Researcher: The target is a 7,8-dihydro-8-oxoguanine-triphosphatase from the Bacteroidota/Chlorobiota group, and the binder is a 79-residue minibinder.

Target: MAKKERSIRFGVYAVLKYKDKYILIQKGKGPFKGRWDLPGGKIDFGETPLQTLKREVLEETGLKLATYKLLSVEAYTFDGKNEEYHHVGVMYEAEAKGIKGLKREPDGNDSYGAEVFTKKEMRKLKLTPLAKKSFERNLSWQKQKKYTDWNRTSRLRSV

Starting binder: DDDDDEQELKNLLKIKIFFKQLAAESPPEEAKMALKAMFKFFKSHGFSTKGSKRGGSSLAKQIQSQLKKAEKELKRLSN

The predicted pose of the binder on its target:
């Protein structure tokens, strides 16, 4: 494709949970304004992936992480009127230490705030492409991990 | 143009360095996953362990060299 600005976007994101619920942020700007996204963002110069993860989660949700584990690397391309970009996201599965201090309100800039959803509620949301892929991957990864674990270590299979 | 292509190569190099850090911070199975994802990503941009379709610029050669190093690491983790 010629004539459009082309770029690569690279960030770190959390499939962030507290107990059985998911924490998402609502985009306040950009082509996905109003859609729900994973907490996360672009790496800053000199940051490791985990430093980026912790910083972005704290900034966007107000929450600190209790646990985190690399989940997947997801990508999509966006082909809009004035730009084309390849977005790469490093996805962590993470648990919040608690829910106290959750930033629910708009920050006046890029976010309309964070909220907590059940898995069922999350599936009804208009998600950003990375959030959607991460949800689909997370469901597949959970099934894949469960199948692998049960096949390698268990006499009984669960559904 | 040449400026956009050079900027893209700089961004790709930054992303390669980030994948190296990701692999180093991860347990072996997750590190393998990260390196495999990196190879898929870079292949879509014209780079592989066998060569580059992006020409012979200094930046493209750096990316190619680092991909070859990452291939050795993936092989080590797979053994």
């Amino acid at each position: 494709m010629a004539k459009k600005e082309r770029s690569i976007r690279f960030g770190v994101y959390a499939v962030l949970k507290y107990k059985d619920k998911y924490i998402l942020i609502q985009k306040g700007k950009g082509p996905f304004k109003g859609r729900w996204d994973l907490p996360g963002g672009k790496i800053d110069f000199g940051e490791t992936p985990l430093q980026t993860l912790k910083r972005e989660v704290l900034e966007e949700t107000g929450l600190k992480l209790a646990t985190y584990k690399l989940l997947s690397v997801e990508a999509y391309t966006f082909d809009g009127k004035n730009e084309e970009y390849h977005h790469v996201g490093v996805m962590y599965e993470a648990e919040a230490k608690g829910i106290k201090g959750l930033k629910r309100e708009p920050d006046g800039n890029d976010s309309y705030g964070a909220e907590v959803f059940t898995k069922k509620e999350m599936r009804k949301l208009k998600l950003t492409p990375l959030a959607k892929k991460s949800f689909e991957r997370n469901l597949s990864w959970q099934k894949q991990k469960k199948y692998t674990d049960w096949n390698r270590t268990s006499r009984l299979r669960s559904v | 143009d040449d400026d956009d292509d050079e900027q893209e190569l700089k961004n790709l190099l930054k992303i390669k360095i980030f994948f190296k850090q990701l692999a180093a911070e991860s347990p072996p199975e997750e590190a393998k996953m990260a390196l495999k994802a990196m190879f898929k990503f870079f292949k879509s941009h014209g780079f592989s362990t066998k060569g580059s379709k992006r020409g012979g610029s200094s930046l493209a050669k750096q990316i190619q060299s680092q991909l070859k190093k990452a291939e050795k690491e993936l092989k080590r983790l797979s053994n």

What is the site like?

Modeller: It is a largely hydrophobic face of strands, including target I8, F10, L70, V73, H86 and V90, with P49 and L50 on a neighbouring helix. The binder lays two helices across it. Every structure and binding effect here is computed, not measured.

Researcher: Each trial changes binder residues in the working design, the best so far. What does F18P + M33Q do?

Modeller: It is predicted to bind worse, with no reliable placement on the target. F18 in the first helix lies against target F10, V12, I43, P49 and V90, and M33 in the second against target L70. Proline probably disturbs the helix, while glutamine makes a greasy contact polar.

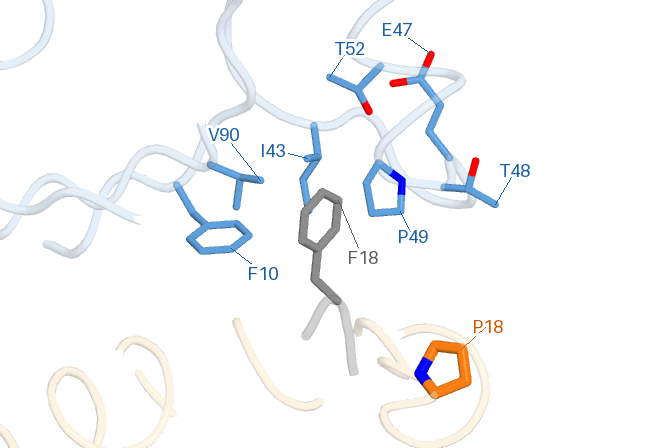
F18P near target F10, I43 and P49, with the old side chain gray, the new one orange and target residues blue. Here and below, any dashes link polar atoms that lie close in one sampled model; the text goes by what most predictions agree on, which may be fewer bonds.

Researcher: And Q21I + L22V?

Modeller: A predicted loss, and the binder's position becomes uncertain. Both original residues touch target P49, and L22 also reaches target L70, V90 and Y92. Valine may be too short for that, and both replacements branch close to the backbone, which suits helices less well.

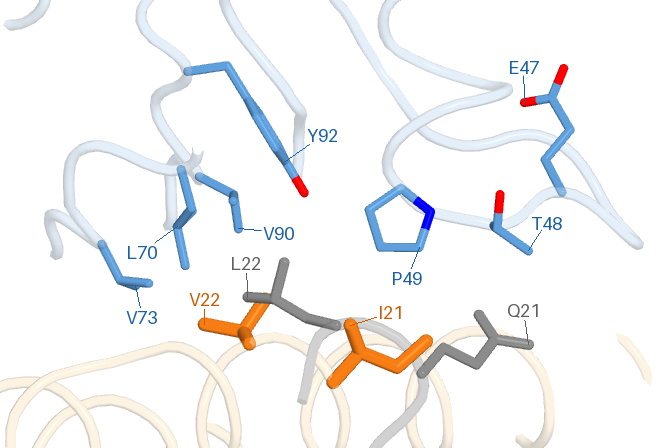
Q21I + L22V beside target P49, L70, V90 and Y92.

Researcher: What about F18I + Q21Y?

Modeller: This is predicted to improve binding, and both changes enter the working design. I18 keeps target F10, I43 and P49 but gives up V12 and V90. Y21 rests against target T48, where glutamine met P49, and binder L12 loses its hold on target I8. A smaller hydrophobe and a broad ring may seat the helix better, but the contacts don't explain the gain.

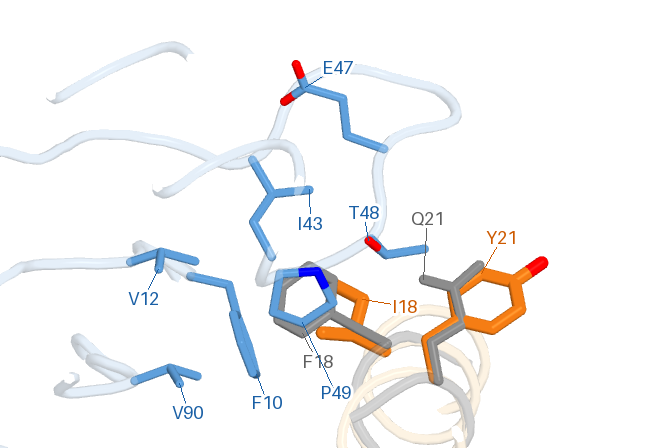
F18I + Q21Y with target F10, I43, T48 and P49.

Researcher: How does E30V + H45S fare?

Modeller: It is predicted to bind much worse, with no dependable binding mode. In the working design, E30 lies along target K69 and L70 and hydrogen-bonds to the L70 backbone, which a valine side chain cannot do. H45 only grazes target I8 and H86, so position 30 looks the likelier cause.

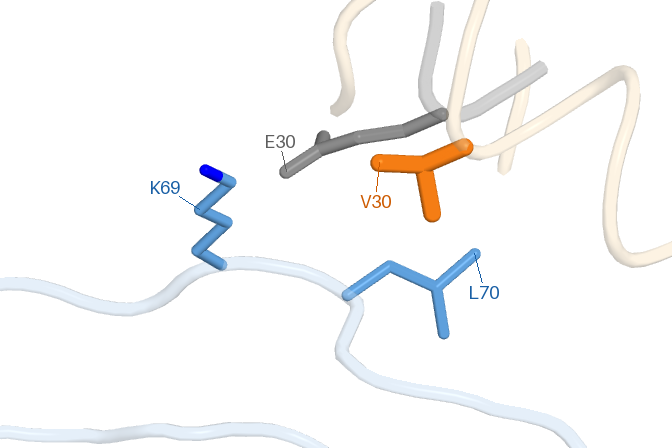
E30V next to target K69 and L70.

Researcher: What happens with I15V + E30A?

Modeller: A large predicted loss, leaving the complex ill-defined. Valine shortens a first-helix side chain that touches target I8 and F10, while alanine removes E30's hydrogen bond. Their effects can't be separated.

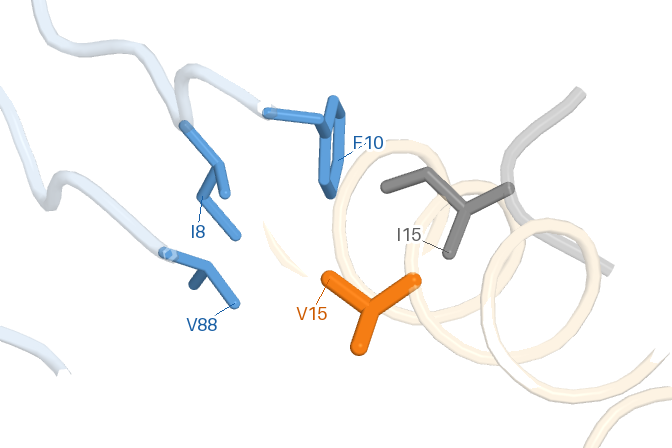
I15V near target I8, F10 and V88.

Researcher: And E30L + M33N?

Modeller: These are expected to hurt badly, and no convincing arrangement emerges. Leucine offers bulk at position 30 but no hydrogen-bonding group. M33 now covers target L70 and L71, a surface that short, polar asparagine probably suits poorly.

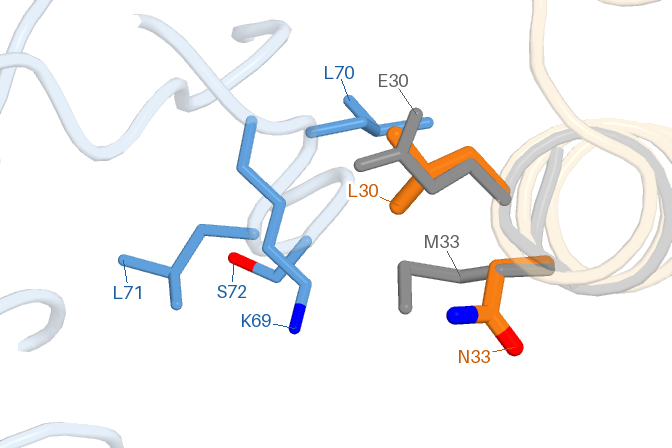
E30L + M33N along target K69, L70, L71 and S72.

Researcher: What of L12Y + E30D?

Modeller: The pair is predicted to be very damaging, with the docking uncertain. Aspartate keeps the charge but is one carbon shorter, so it may not reach the target's L70 backbone. Tyrosine also adds bulk where L12 only brushes target I8, which could contribute.

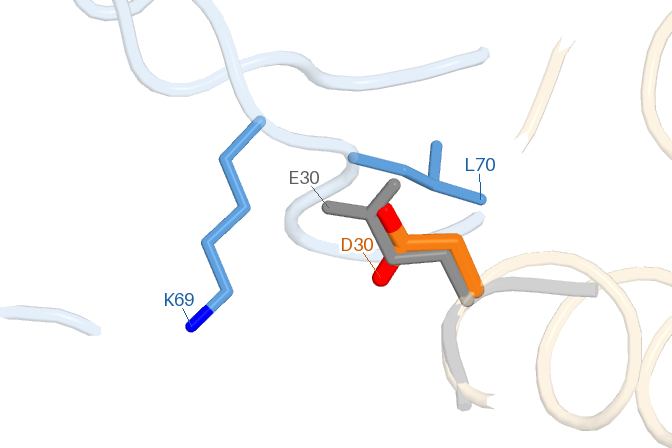
E30D beside target K69 and L70.

Researcher: How about Y21T + A37V?

Modeller: This is predicted to impair binding severely, and the binder finds no clear seat. Threonine removes the ring lying against target T48. Valine enlarges A37, which already touches target V73 from the second helix and may have little spare room.

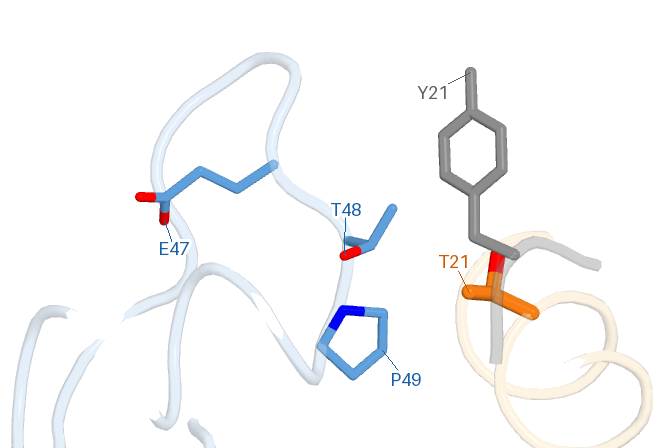
Y21T by target E47, T48 and P49.

Researcher: What does I18F + F19V give?

Modeller: A large predicted loss, without a trustworthy complex. Position 18 regains its original ring beside target F10, I43 and P49, while position 19 loses the ring that spans target F10 and V73. Since the starting design docks with F18, I suspect the loss of F19 more.

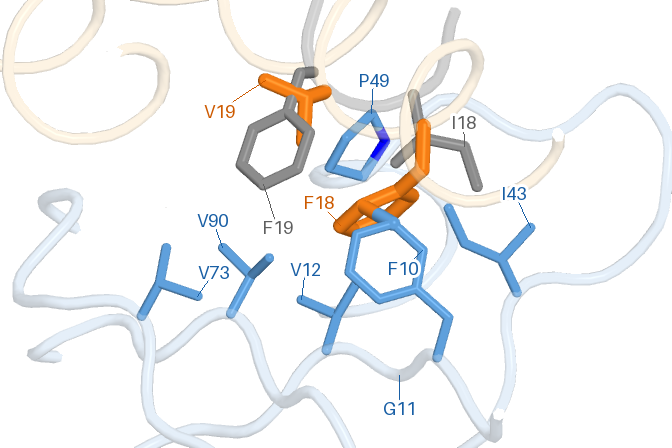
I18F + F19V among target F10, I43, P49 and V73.

Researcher: And I18L + M33N?

Modeller: It is predicted to bind far worse, with its orientation unresolved. Leucine keeps the hydrophobic volume facing target F10, I43 and P49 but alters its shape. Asparagine again replaces the methionine over target L70 and L71, so leucine alone can't be judged.

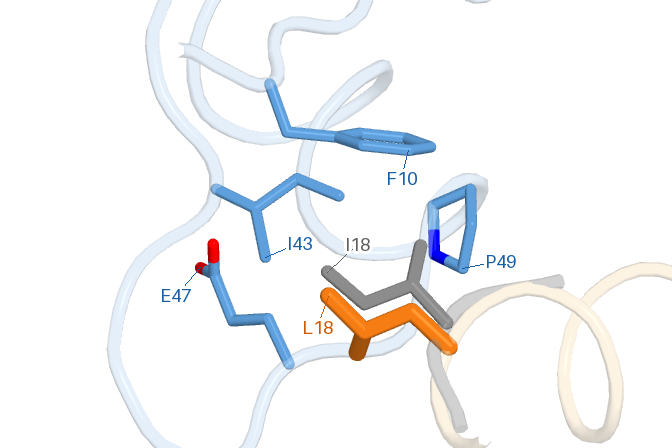
I18L near target F10, I43 and P49.

Researcher: What about L22F + E30K?

Modeller: That is expected to hurt, and the fit to the target becomes doubtful. Phenylalanine may crowd the space L22 fills among target P49, L70 and V90. Lysine replaces E30's hydrogen-bond acceptor with a positive charge, potentially unfavorable beside target K69.

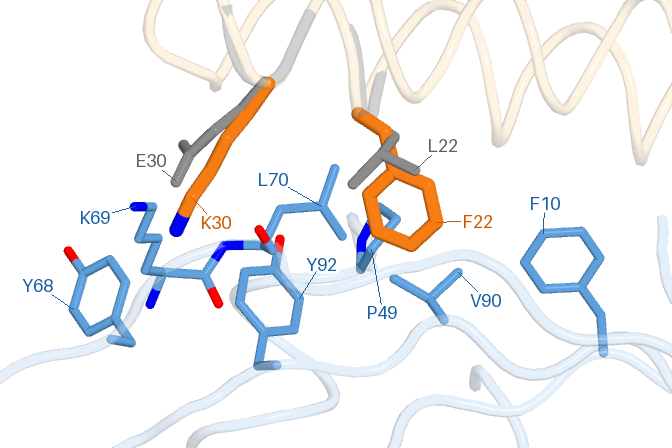
L22F + E30K with target P49, K69, L70 and V90.

Researcher: How does E30T + S44G do?

Modeller: It is predicted to be highly damaging, with no settled docking. Threonine can hydrogen-bond, but is probably too short to replace glutamate at the target's L70 backbone. S44 hardly meets target H86, though glycine could loosen the second helix.

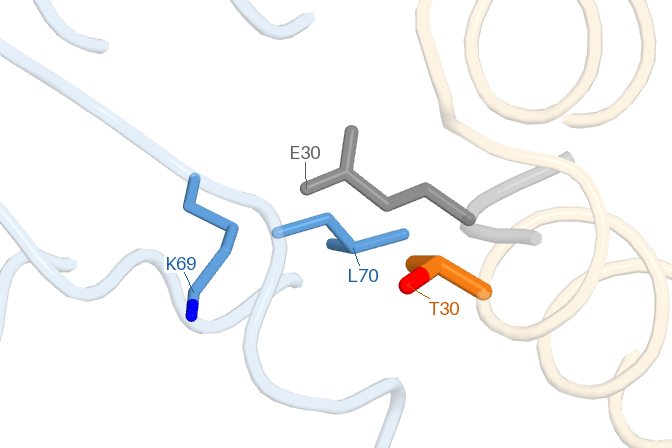
E30T at target K69 and L70.

Researcher: And M33V + A37I?

Modeller: A large predicted loss, and the binder can't be placed reliably. The changes sit a helical turn apart: valine shortens the reach toward target L70 and L71, while isoleucine adds bulk against target V73. Together they may stop the helix lying flat.

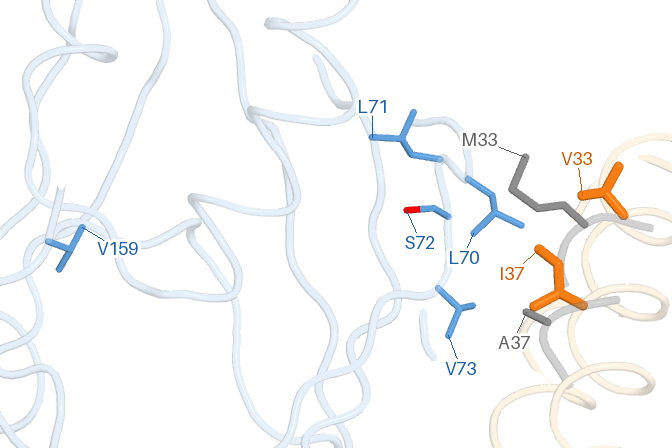
M33V + A37I facing target L70, L71, S72 and V73.

Researcher: What happens with N11Q + H45Y?

Modeller: It is predicted to bind much better, and both changes are carried forward. N11 has no lasting contact, whereas the longer Q11 touches target I8 and hydrogen-bonds to its backbone. Y45 turns histidine's glancing contact into packing against target I8 and H86, with a hydrogen bond to H86. Binder L12 also regains target I8. Both helices plausibly secure this end of the site, though neither change can take sole credit.

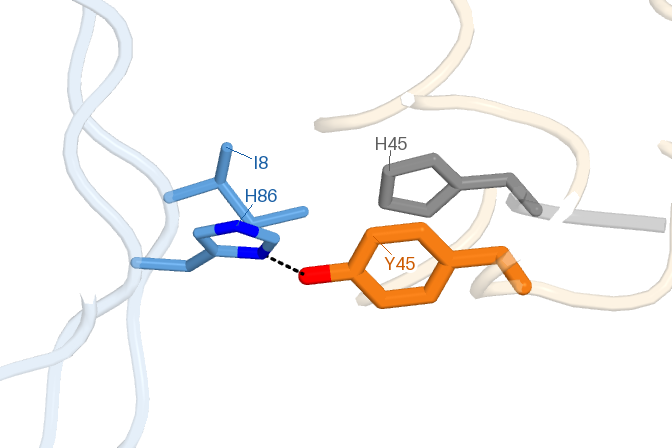
H45Y beside target I8 and H86.

Researcher: What about E29H + A37V?

Modeller: This is predicted to impair binding greatly. Position 29 has no steady contact before or after, and V37 still touches target V73, but binder E30 loses its bond to the target's L70 backbone. Extra bulk at 37 may nudge the second helix away, consistent with the other enlargements there.

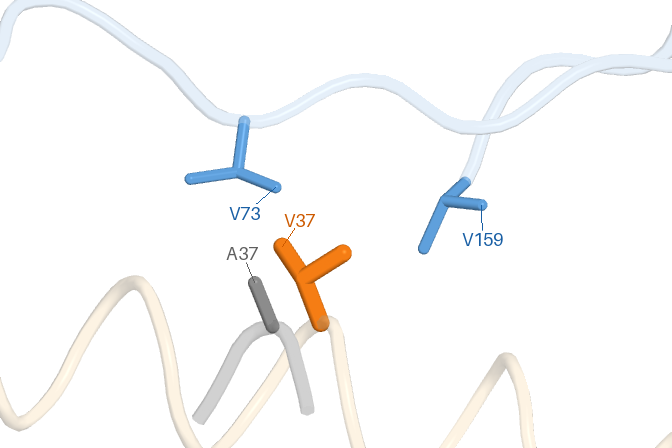
A37V near target V73 and V159.

Researcher: And P28V + K32S?

Modeller: These are expected to hurt substantially. Neither position holds the target before or after, yet the binder shifts and E30's bond to the target's L70 backbone disappears. The effect is presumably indirect, perhaps because proline helps set the start of the second helix.

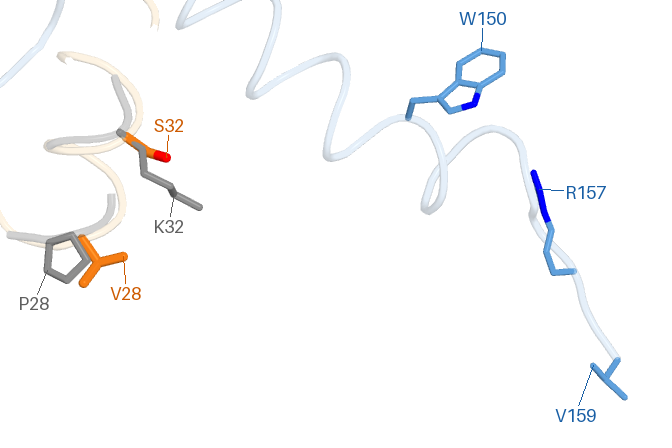
P28V + K32S with target W150, R157 and V159.

Researcher: How does P28I + E30R fare?

Modeller: It is predicted to bind far worse, with no credible arrangement. Isoleucine replaces the same non-contacting proline. Arginine cannot accept a hydrogen bond from the target's L70 backbone as glutamate can, and may be repelled by target K69.

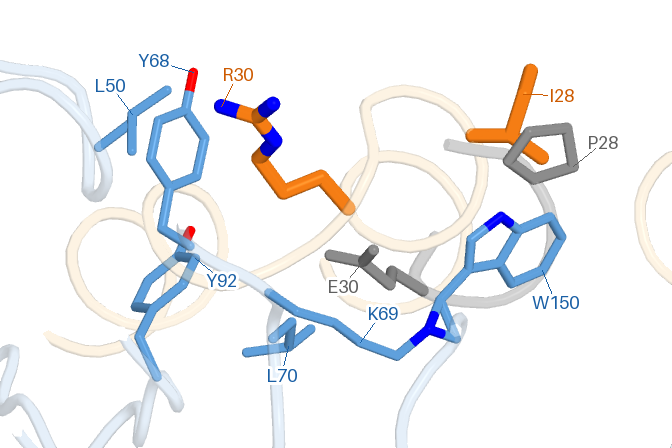
P28I + E30R with target K69, L70 and W150.

Researcher: What does Q7K + I15T do?

Modeller: It is predicted to be advantageous, and both changes join the working design. Position 7 makes no steady contact as either residue, and T15 keeps target F10 while releasing I8. Elsewhere, binder E8 gains a salt bridge with target R6, and binder Q11 a hydrogen bond to the R6 backbone. The smaller threonine may let the first helix settle toward R6, but lysine's share is unknown.

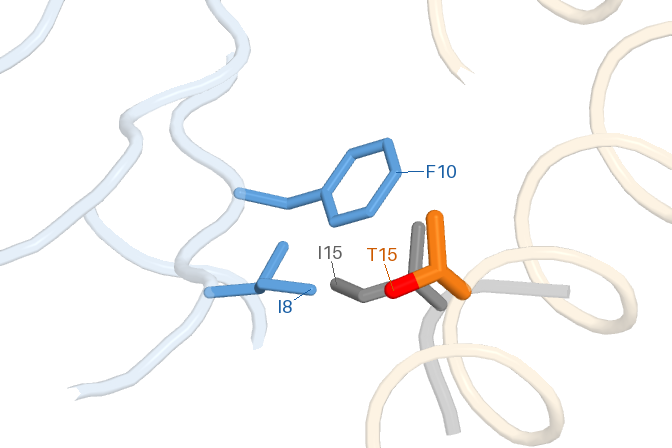
I15T next to target I8 and F10.

Researcher: Which design comes out best overall?

Modeller: The one carrying Q7K + N11Q + I15T + F18I + Q21Y + H45Y. It is predicted to bind much better than the start, with a confidently modelled interface.

Final binder: DDDDDEKELKQLLKTKIIFKYLAAESPPEEAKMALKAMFKFFKSYGFSTKGSKRGGSSLAKQIQSQLKKAEKELKRLSN

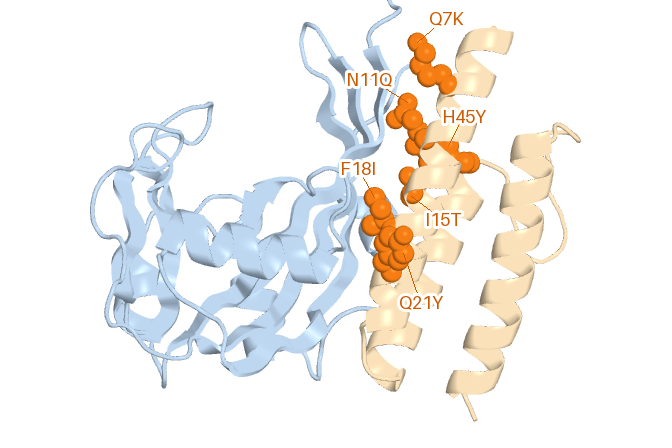
The whole final complex, with the target pale blue, the binder pale orange and side chains that differ from the start as orange spheres.

Researcher: So what does this target want from a binder?

Modeller: The predictions favor a hydrophobic centre with polar anchors around it. In the first helix, I18, F19 and L22 cover target F10, P49, L70, V73 and V90, with the smaller T15 beside target F10 and the Y21 ring against target T48. In the second, they favor a long hydrophobe at 33 over target L70 to S72, small alanine at 37 against target V73, and aromatic F41 and Y45 at target I8 and H86.

The anchors need reach. Binder Q11 bonds to the target backbone at R6 and I8, E25 to target T48 and the L50 backbone, and E30 to the target's L70 backbone. Binder D4 and E8 pair with target K3 and R6.

The predictions discourage replacing E30, even with aspartate, along with enlarging A37, shortening F19 or M33, resizing L22, putting proline within the first helix and removing P28. Every trial pairs two changes, so these preferences are inferred, and the one for E30 has the broadest support.